The target is an OmpR/PhoB-type domain-containing protein from Paenibacillus.

Target sequence: MSENIKNVTFLRDHCYVDFDRAIFVNHDLPCALSRIETSLLTCLVSKLGHIVTYGELIIFVTEPITPNELHVHMSRIRKKIEDKSTSNNLISVRGVGYILIST

Starting binder sequence: MSRAERIAKRLAREAERHAEAGNYREFHAVVRRLKRLIERYRGDPRVERFLRSKLREVRRAYDKHFETELERAARRASQ

The structures and binding effects described here, however plausible, are computed predictions and have not been measured.

The first round makes the mutation E69M in the binder's third helix, and against the starting design it likely wins on binding by a wide margin. Glu69 touches and hydrogen-bonds to target Asn68, whereas Met69 lies against target Pro67. Binder Leu70 also settles onto both of those residues, and binder Asp63 gains a bond to the backbone of target Tyr54, although a few contacts elsewhere are lost. A nonpolar side chain may suit the proline ring better than a carboxylate does. This variant becomes the parent sequence, on which further mutations are made.

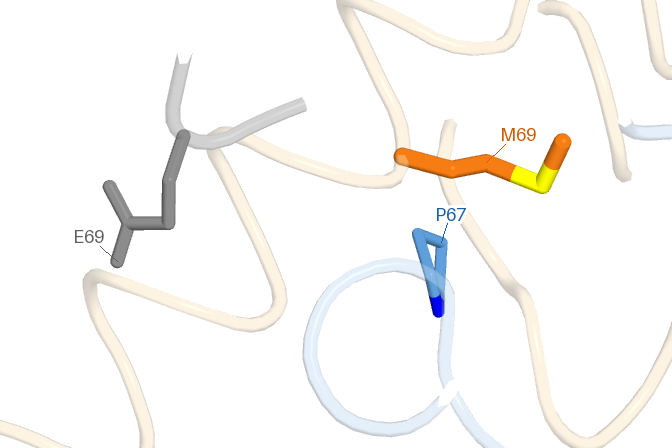
E69M beside target Pro67, with the old binder overlaid on the new pose, the old side chain gray, the new one orange and the target blue. Only one of the repeated predictions is pictured each time, with dashes for its possible hydrogen bonds; some don't hold up in repeat predictions, and the text doesn't count them.

With Y24I+L70Y+A73L, the predicted affinity of the binder for the target stays about where it was. Ile24, in the second helix, keeps the tyrosine's contact with target Thr66 and adds target Pro64. On the third helix, Tyr70 extends to target His71, and Leu73 reaches Thr66 where alanine had no steady partner. The added contacts bring no clear net benefit, and the parent sequence is kept.

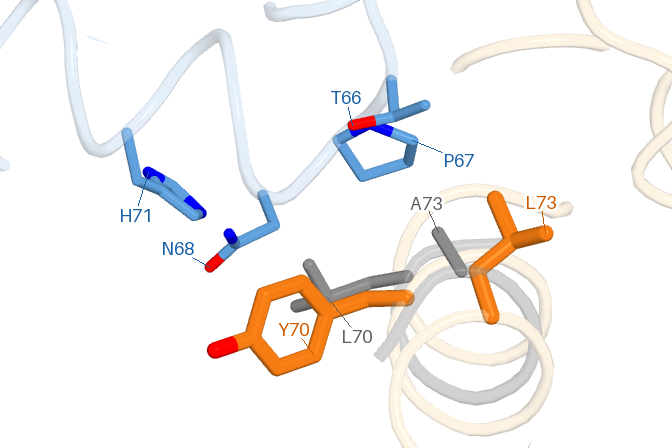
L70Y and A73L with target Thr66, Pro67, Asn68 and His71.

Modelled engagement of the target by the K35L+R59N variant wanes sharply. Lys35, in the second helix, rests on target Ile59 and donates a hydrogen bond to its backbone; leucine cannot make that bond and loses steady contact. Asn59, in the third helix, stays against target Gly55 and Glu56 but lacks the arginine's reach to Ile59, and the binder shifts. Both mutations loosen the hold on the same target residue, so neither can be blamed alone, and neither is retained.

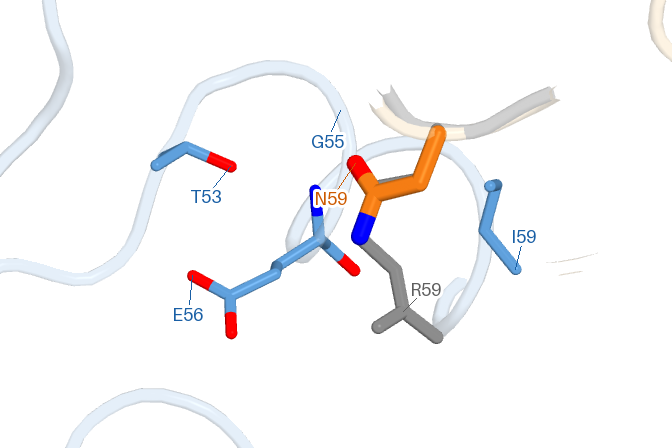
R59N with target Thr53, Gly55, Glu56 and Ile59.

If L70Y is made alone, the binder is expected to bind the target about equally well. Like leucine, the tyrosine covers target Pro67 and Asn68. It also reaches target His71, but binder Phe66 loses its own contact with that histidine, so the larger ring may simply trade one interaction for another. Leu70 stays.

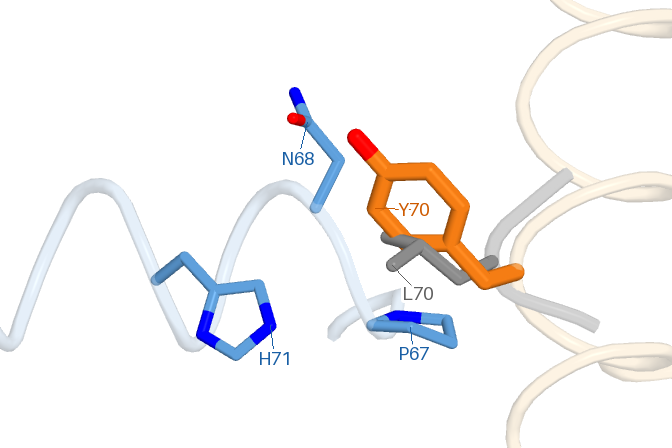
L70Y with target Pro67, Asn68 and His71.

If the binder is mutated by V31A+D63N+F66Y, it is predicted to bind the target more strongly. Ala31, in the second helix, touches target Ile59 as valine did. In the third helix, Asn63 gives up the aspartate's hydrogen bond to target Thr53, keeps those to the backbone of Tyr54 and Gly55, and adds one to the backbone of Val96. Tyr66 preserves the ring's packing against target Tyr54 and Pro67 while hydrogen-bonding to His71. The amide and the hydroxyl can each donate as well as accept, which may explain the gain, though their shares cannot be separated. All three mutations enter the parent sequence.

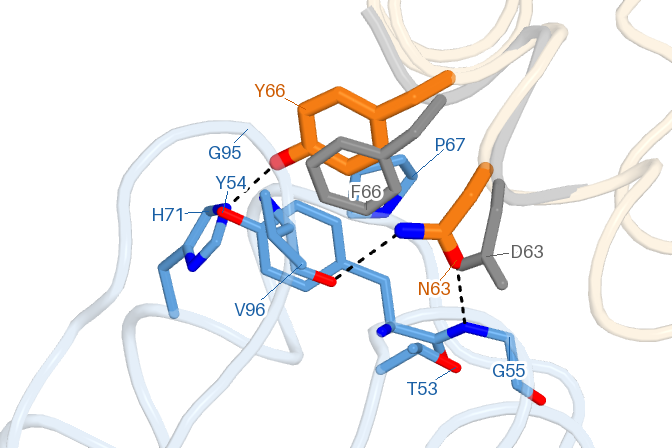
D63N and F66Y among target Thr53, Tyr54, Gly55, Pro67, His71 and Val96.

Against this new parent sequence, H28Y+M69R likely loses heavily on binding. His28, in the second helix, nestles against target Ile58 and the loop from Thr62 to Pro64, bonding to the backbone of Val61. Binder Met69 by now only grazes target Pro67. The variant cannot be placed reliably on the target and is dropped. A poor fit of the larger tyrosine against the loop is plausible, but the new charge at position 69 could also contribute.

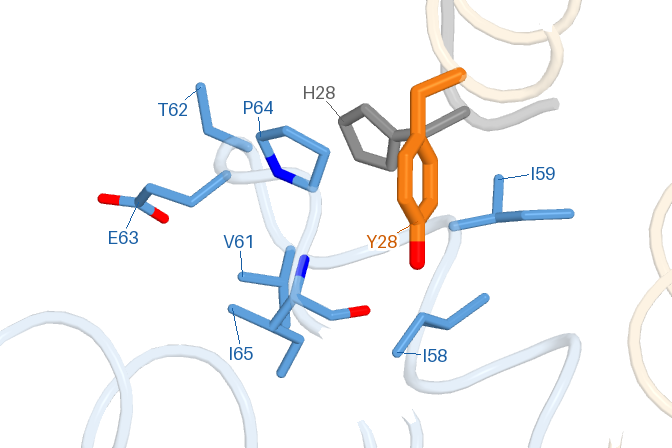
H28Y overlaid on the parent's pose, with target Ile58, Ile59 and Val61 through Ile65.

With K35W+M69F, the computed affinity falls steeply. Bulky rings replace the lysine that bonds to the backbone of target Ile59 and the methionine at the edge of target Pro67. No dependable bound arrangement emerges, so the new contacts are unknown. The result echoes the earlier replacement of Lys35 without isolating it, and the parent sequence stands.

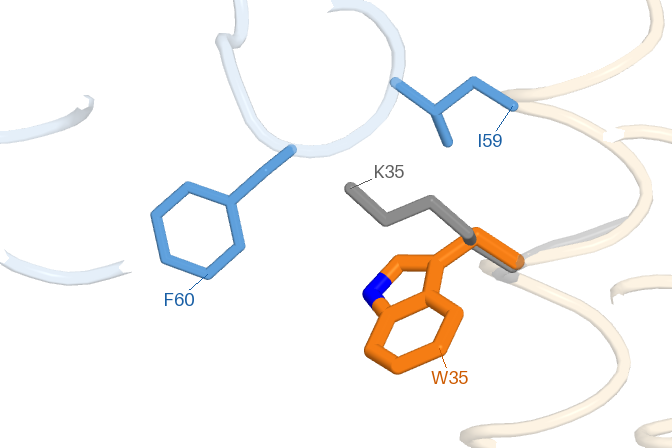
K35W overlaid on the parent's pose, beside target Ile59 and Phe60.

Predicted engagement by the K35L+R59I+Y66L variant weakens greatly. All three new side chains keep their predecessors' packing partners, but Leu35 cannot bond to the backbone of target Ile59, nor Leu66 to target His71. Binder Asn63 also loses its bonds to the backbone of target Tyr54 and Val96. New bonds, from Asn63 to target Thr53 and from binder Arg32 to the target backbone, apparently do not compensate. The rejected variant suggests that nonpolar contact alone is not enough at these sites.

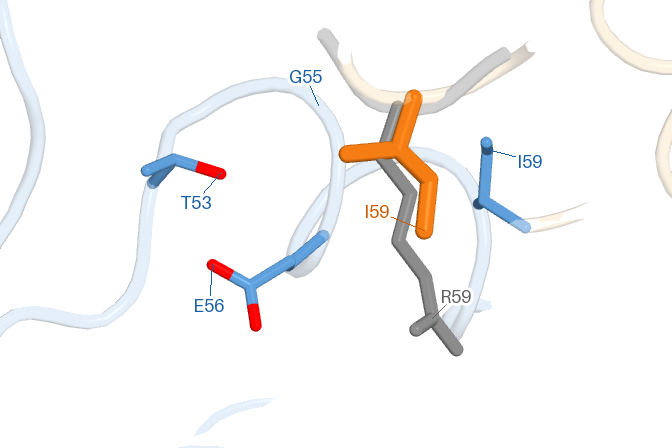
R59I with target Thr53, Gly55, Glu56 and Ile59.

If F27V+L55A+L70K is made, the binder is expected to bind far worse. Phe27 in the second helix and, more lightly, Leu55 in the third both meet target Ile59, while binder Leu70 lies on target Pro67. None of the replacements holds a steady contact. The binder shifts, and its His28 loses much of its grip on the target loop. Stripping nonpolar cover from two patches probably unsettles the whole interface, and the mutations are discarded.

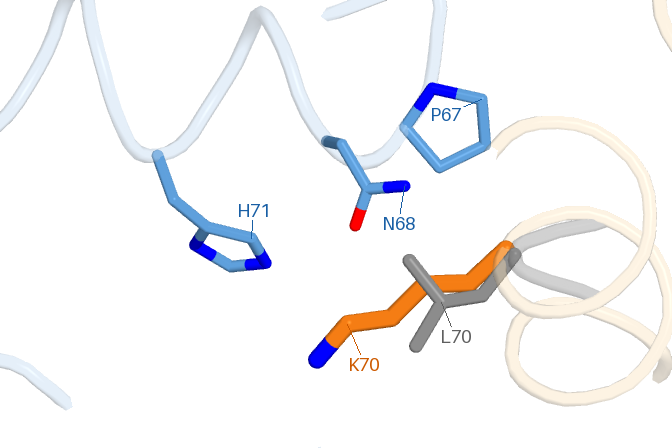
L70K with target Pro67, Asn68 and His71.

Mutated by H28Q+R59F+Y62F, the binder is predicted to bind much less strongly. This round replaces the histidine at the target loop, puts a rigid ring where arginine lay over target Gly55, Glu56 and Ile59, and removes the hydroxyl from third-helix Tyr62, which sits against target Tyr54, Gly55 and Ile58. The modelled complex is too uncertain for contacts to explain the loss, and the parent sequence is unchanged.

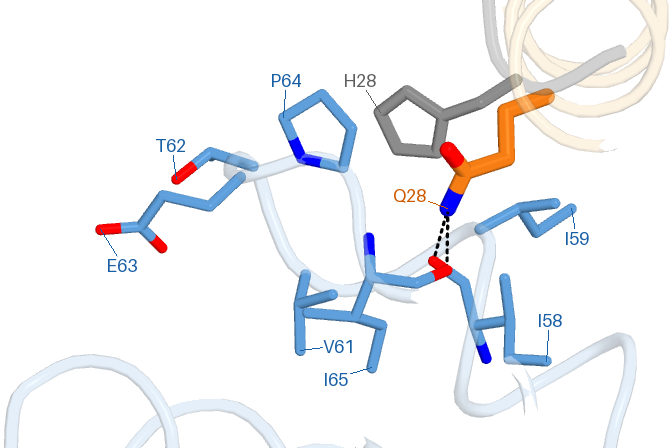
H28Q with target Ile58, Ile59 and Val61 through Ile65.

Against the parent sequence, R25Y+L55F+Y66K likely loses on binding by a wide margin. Binder Arg25, in the second helix, only brushes target Pro64, as Leu55 does target Ile59, whereas Tyr66 both packs and hydrogen-bonds. Loss of that tyrosine is therefore a natural suspect, although the new rings could also crowd their surroundings. No trustworthy placement is available to decide, and the variant is set aside.

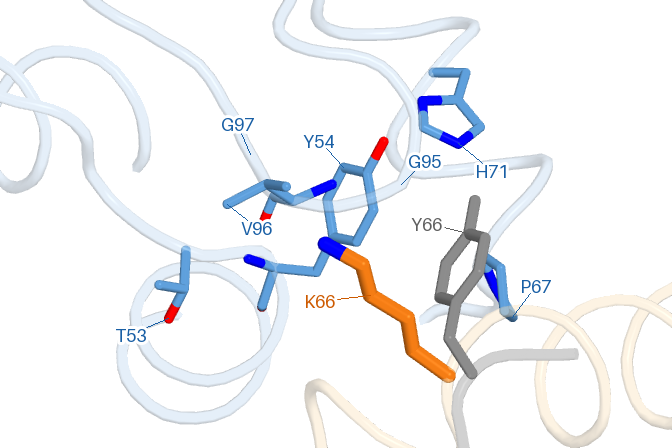
Y66K overlaid on the parent's pose, near target Tyr54, Pro67, His71 and Gly95.

With R32Q+R59A, the predicted affinity rises. Arg32, in the second helix, scarcely reaches target Thr62, but Gln32 hydrogen-bonds to the backbone of target Ile59. Ala59 gives up the arginine's contact with that isoleucine while still meeting target Gly55 and Glu56. Binder His28 and Lys35 gain bonds to the backbone of target Glu63 and Phe60, respectively, and binder Leu55 closes onto Ile59. Removing two long, charged side chains may let the helices seat more snugly. The pair is carried forward together.

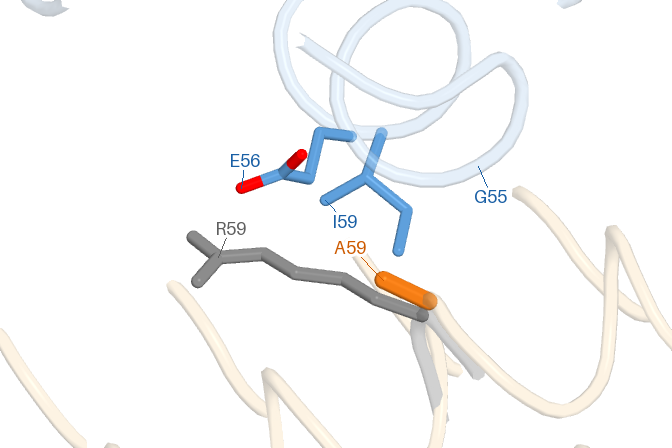
R59A with target Gly55, Glu56 and Ile59.

Modelled engagement by the Y62F+Y66K+A73G variant wanes relative to this updated parent sequence. Phe62 keeps the tyrosine's partners and adds target Pro67. Lys66 touches target Tyr54 and Gly95 but forfeits Pro67 and the bond to His71, and Gly73 loses the contact that Ala73 now makes with target Thr66. These losses, perhaps with glycine's tendency to weaken a helix, are the likelier causes. None of the three is kept.

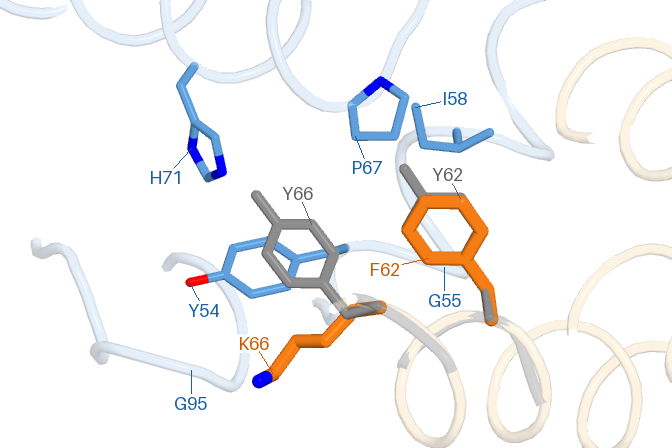
Y62F and Y66K with target Tyr54, Gly55, Ile58, Pro67, His71 and Gly95.

If A73Q is made, the binder is expected to bind about as well as before. Alanine simply touches target Thr66, whereas glutamine contacts and hydrogen-bonds to both Thr66 and Asn68. Polar groups must shed water to pair, and here the new bonds may only repay that cost. Ala73 remains.

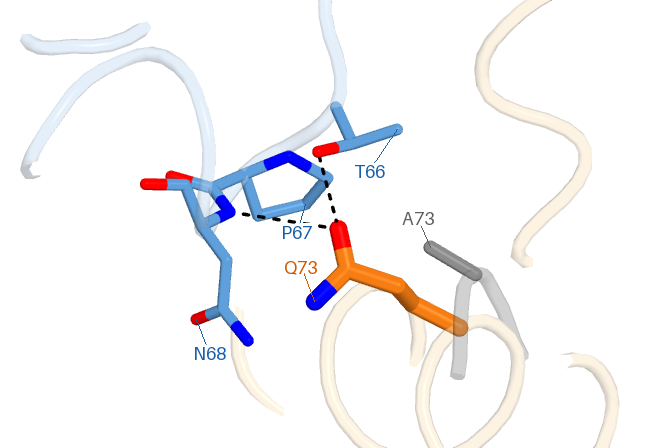
A73Q with target Thr66, Pro67 and Asn68.

If the binder is mutated by R25W+H28W, it is predicted to bind far less strongly. In the parent sequence both positions touch target Pro64, and His28 bonds to the backbone of target Val61 and Glu63. The variant docks differently, with Trp25 on target Pro67, Asn68 and His71, and Trp28 against a patch including target Tyr54, Leu57 and Ile58, bonded to the backbone of Ile65. The indoles seem too large for the original arrangement, and the variant is rejected despite its extensive contacts.

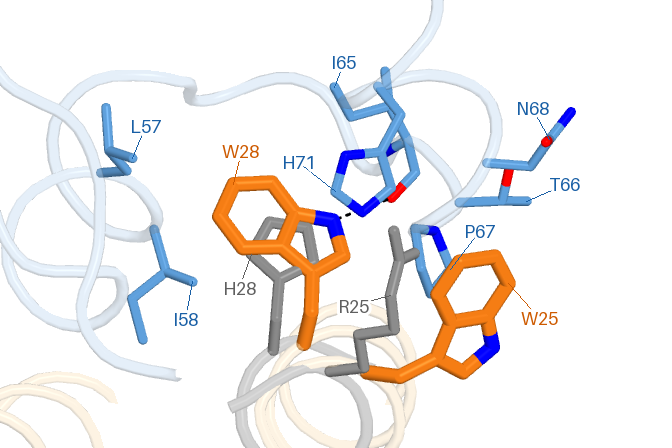
H28W and R25W, with the old binder overlaid on the new pose, near target Leu57, Ile58, Ile65, Pro67, Asn68 and His71.

Against the parent sequence, N63M likely ties on binding. Asparagine's bonds to the backbone of target Tyr54, Gly55 and Val96 give way to methionine packing against Thr53, Tyr54 and Val96. Nonpolar contact appears able to stand in for hydrogen bonding at this position, but with no clear gain, Asn63 stays.

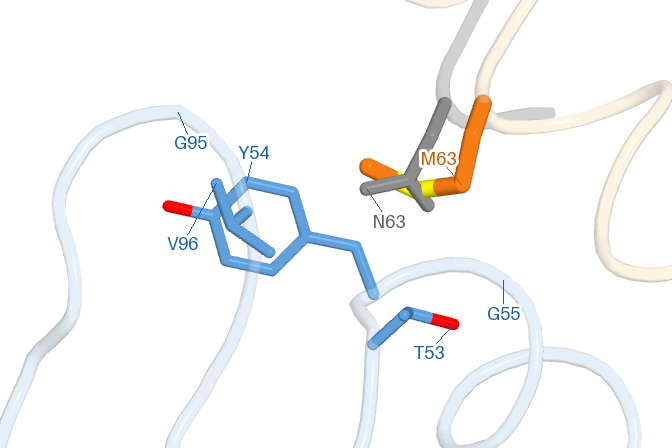
N63M with target Thr53, Tyr54, Gly55, Gly95 and Val96.

The best design overall carries V31A+R32Q+R59A+D63N+F66Y+E69M. Its interface is modelled with confidence, and it is predicted to bind far better than the starting design.

Final binder sequence: MSRAERIAKRLAREAERHAEAGNYREFHAVAQRLKRLIERYRGDPRVERFLRSKLREVARAYNKHYETMLERAARRASQ

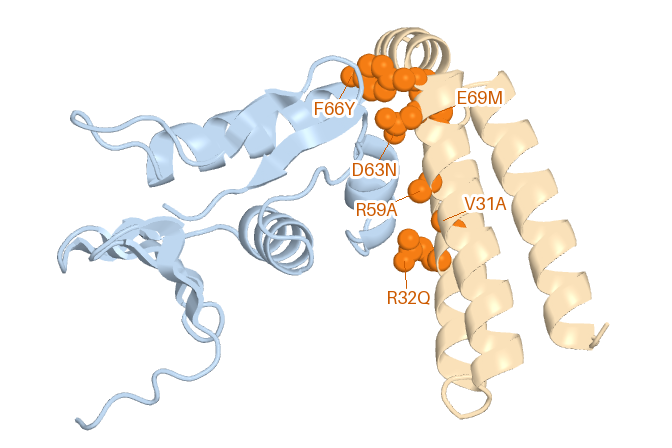
The whole final complex, with the target pale blue, the binder pale orange and the side chains that differ from the start as orange spheres.

The predictions favor a binder whose second and third helices surround target Ile59 with nonpolar side chains and hydrogen-bond to the nearby backbone. Binder Phe27, Ala31, Leu55 and Val58 supply the cover, while His28, Gln32 and Lys35 supply the bonds. Alanine suffices at binder position 59, opposite target Gly55 and Glu56. Aromatic rings at binder positions 62 and 66 lie against target Tyr54, with tyrosine at 66 also bonding to target His71, and position 63 accepts either asparagine or methionine. Near target Pro67, methionine is favored over glutamate at binder position 69, the only gain traced to a single mutation, and leucine or tyrosine serves at 70.

The predictions disfavor replacing binder His28 or Lys35, removing the ring at 66, or shrinking Phe27 and Leu55 while charging position 70, although each warning rests on combined mutations. Extra contacts from positions 70 and 73 bring no clear predicted benefit, so preserving the fit around target Ile59, its adjoining loop and Tyr54 appears to matter more than enlarging the interface.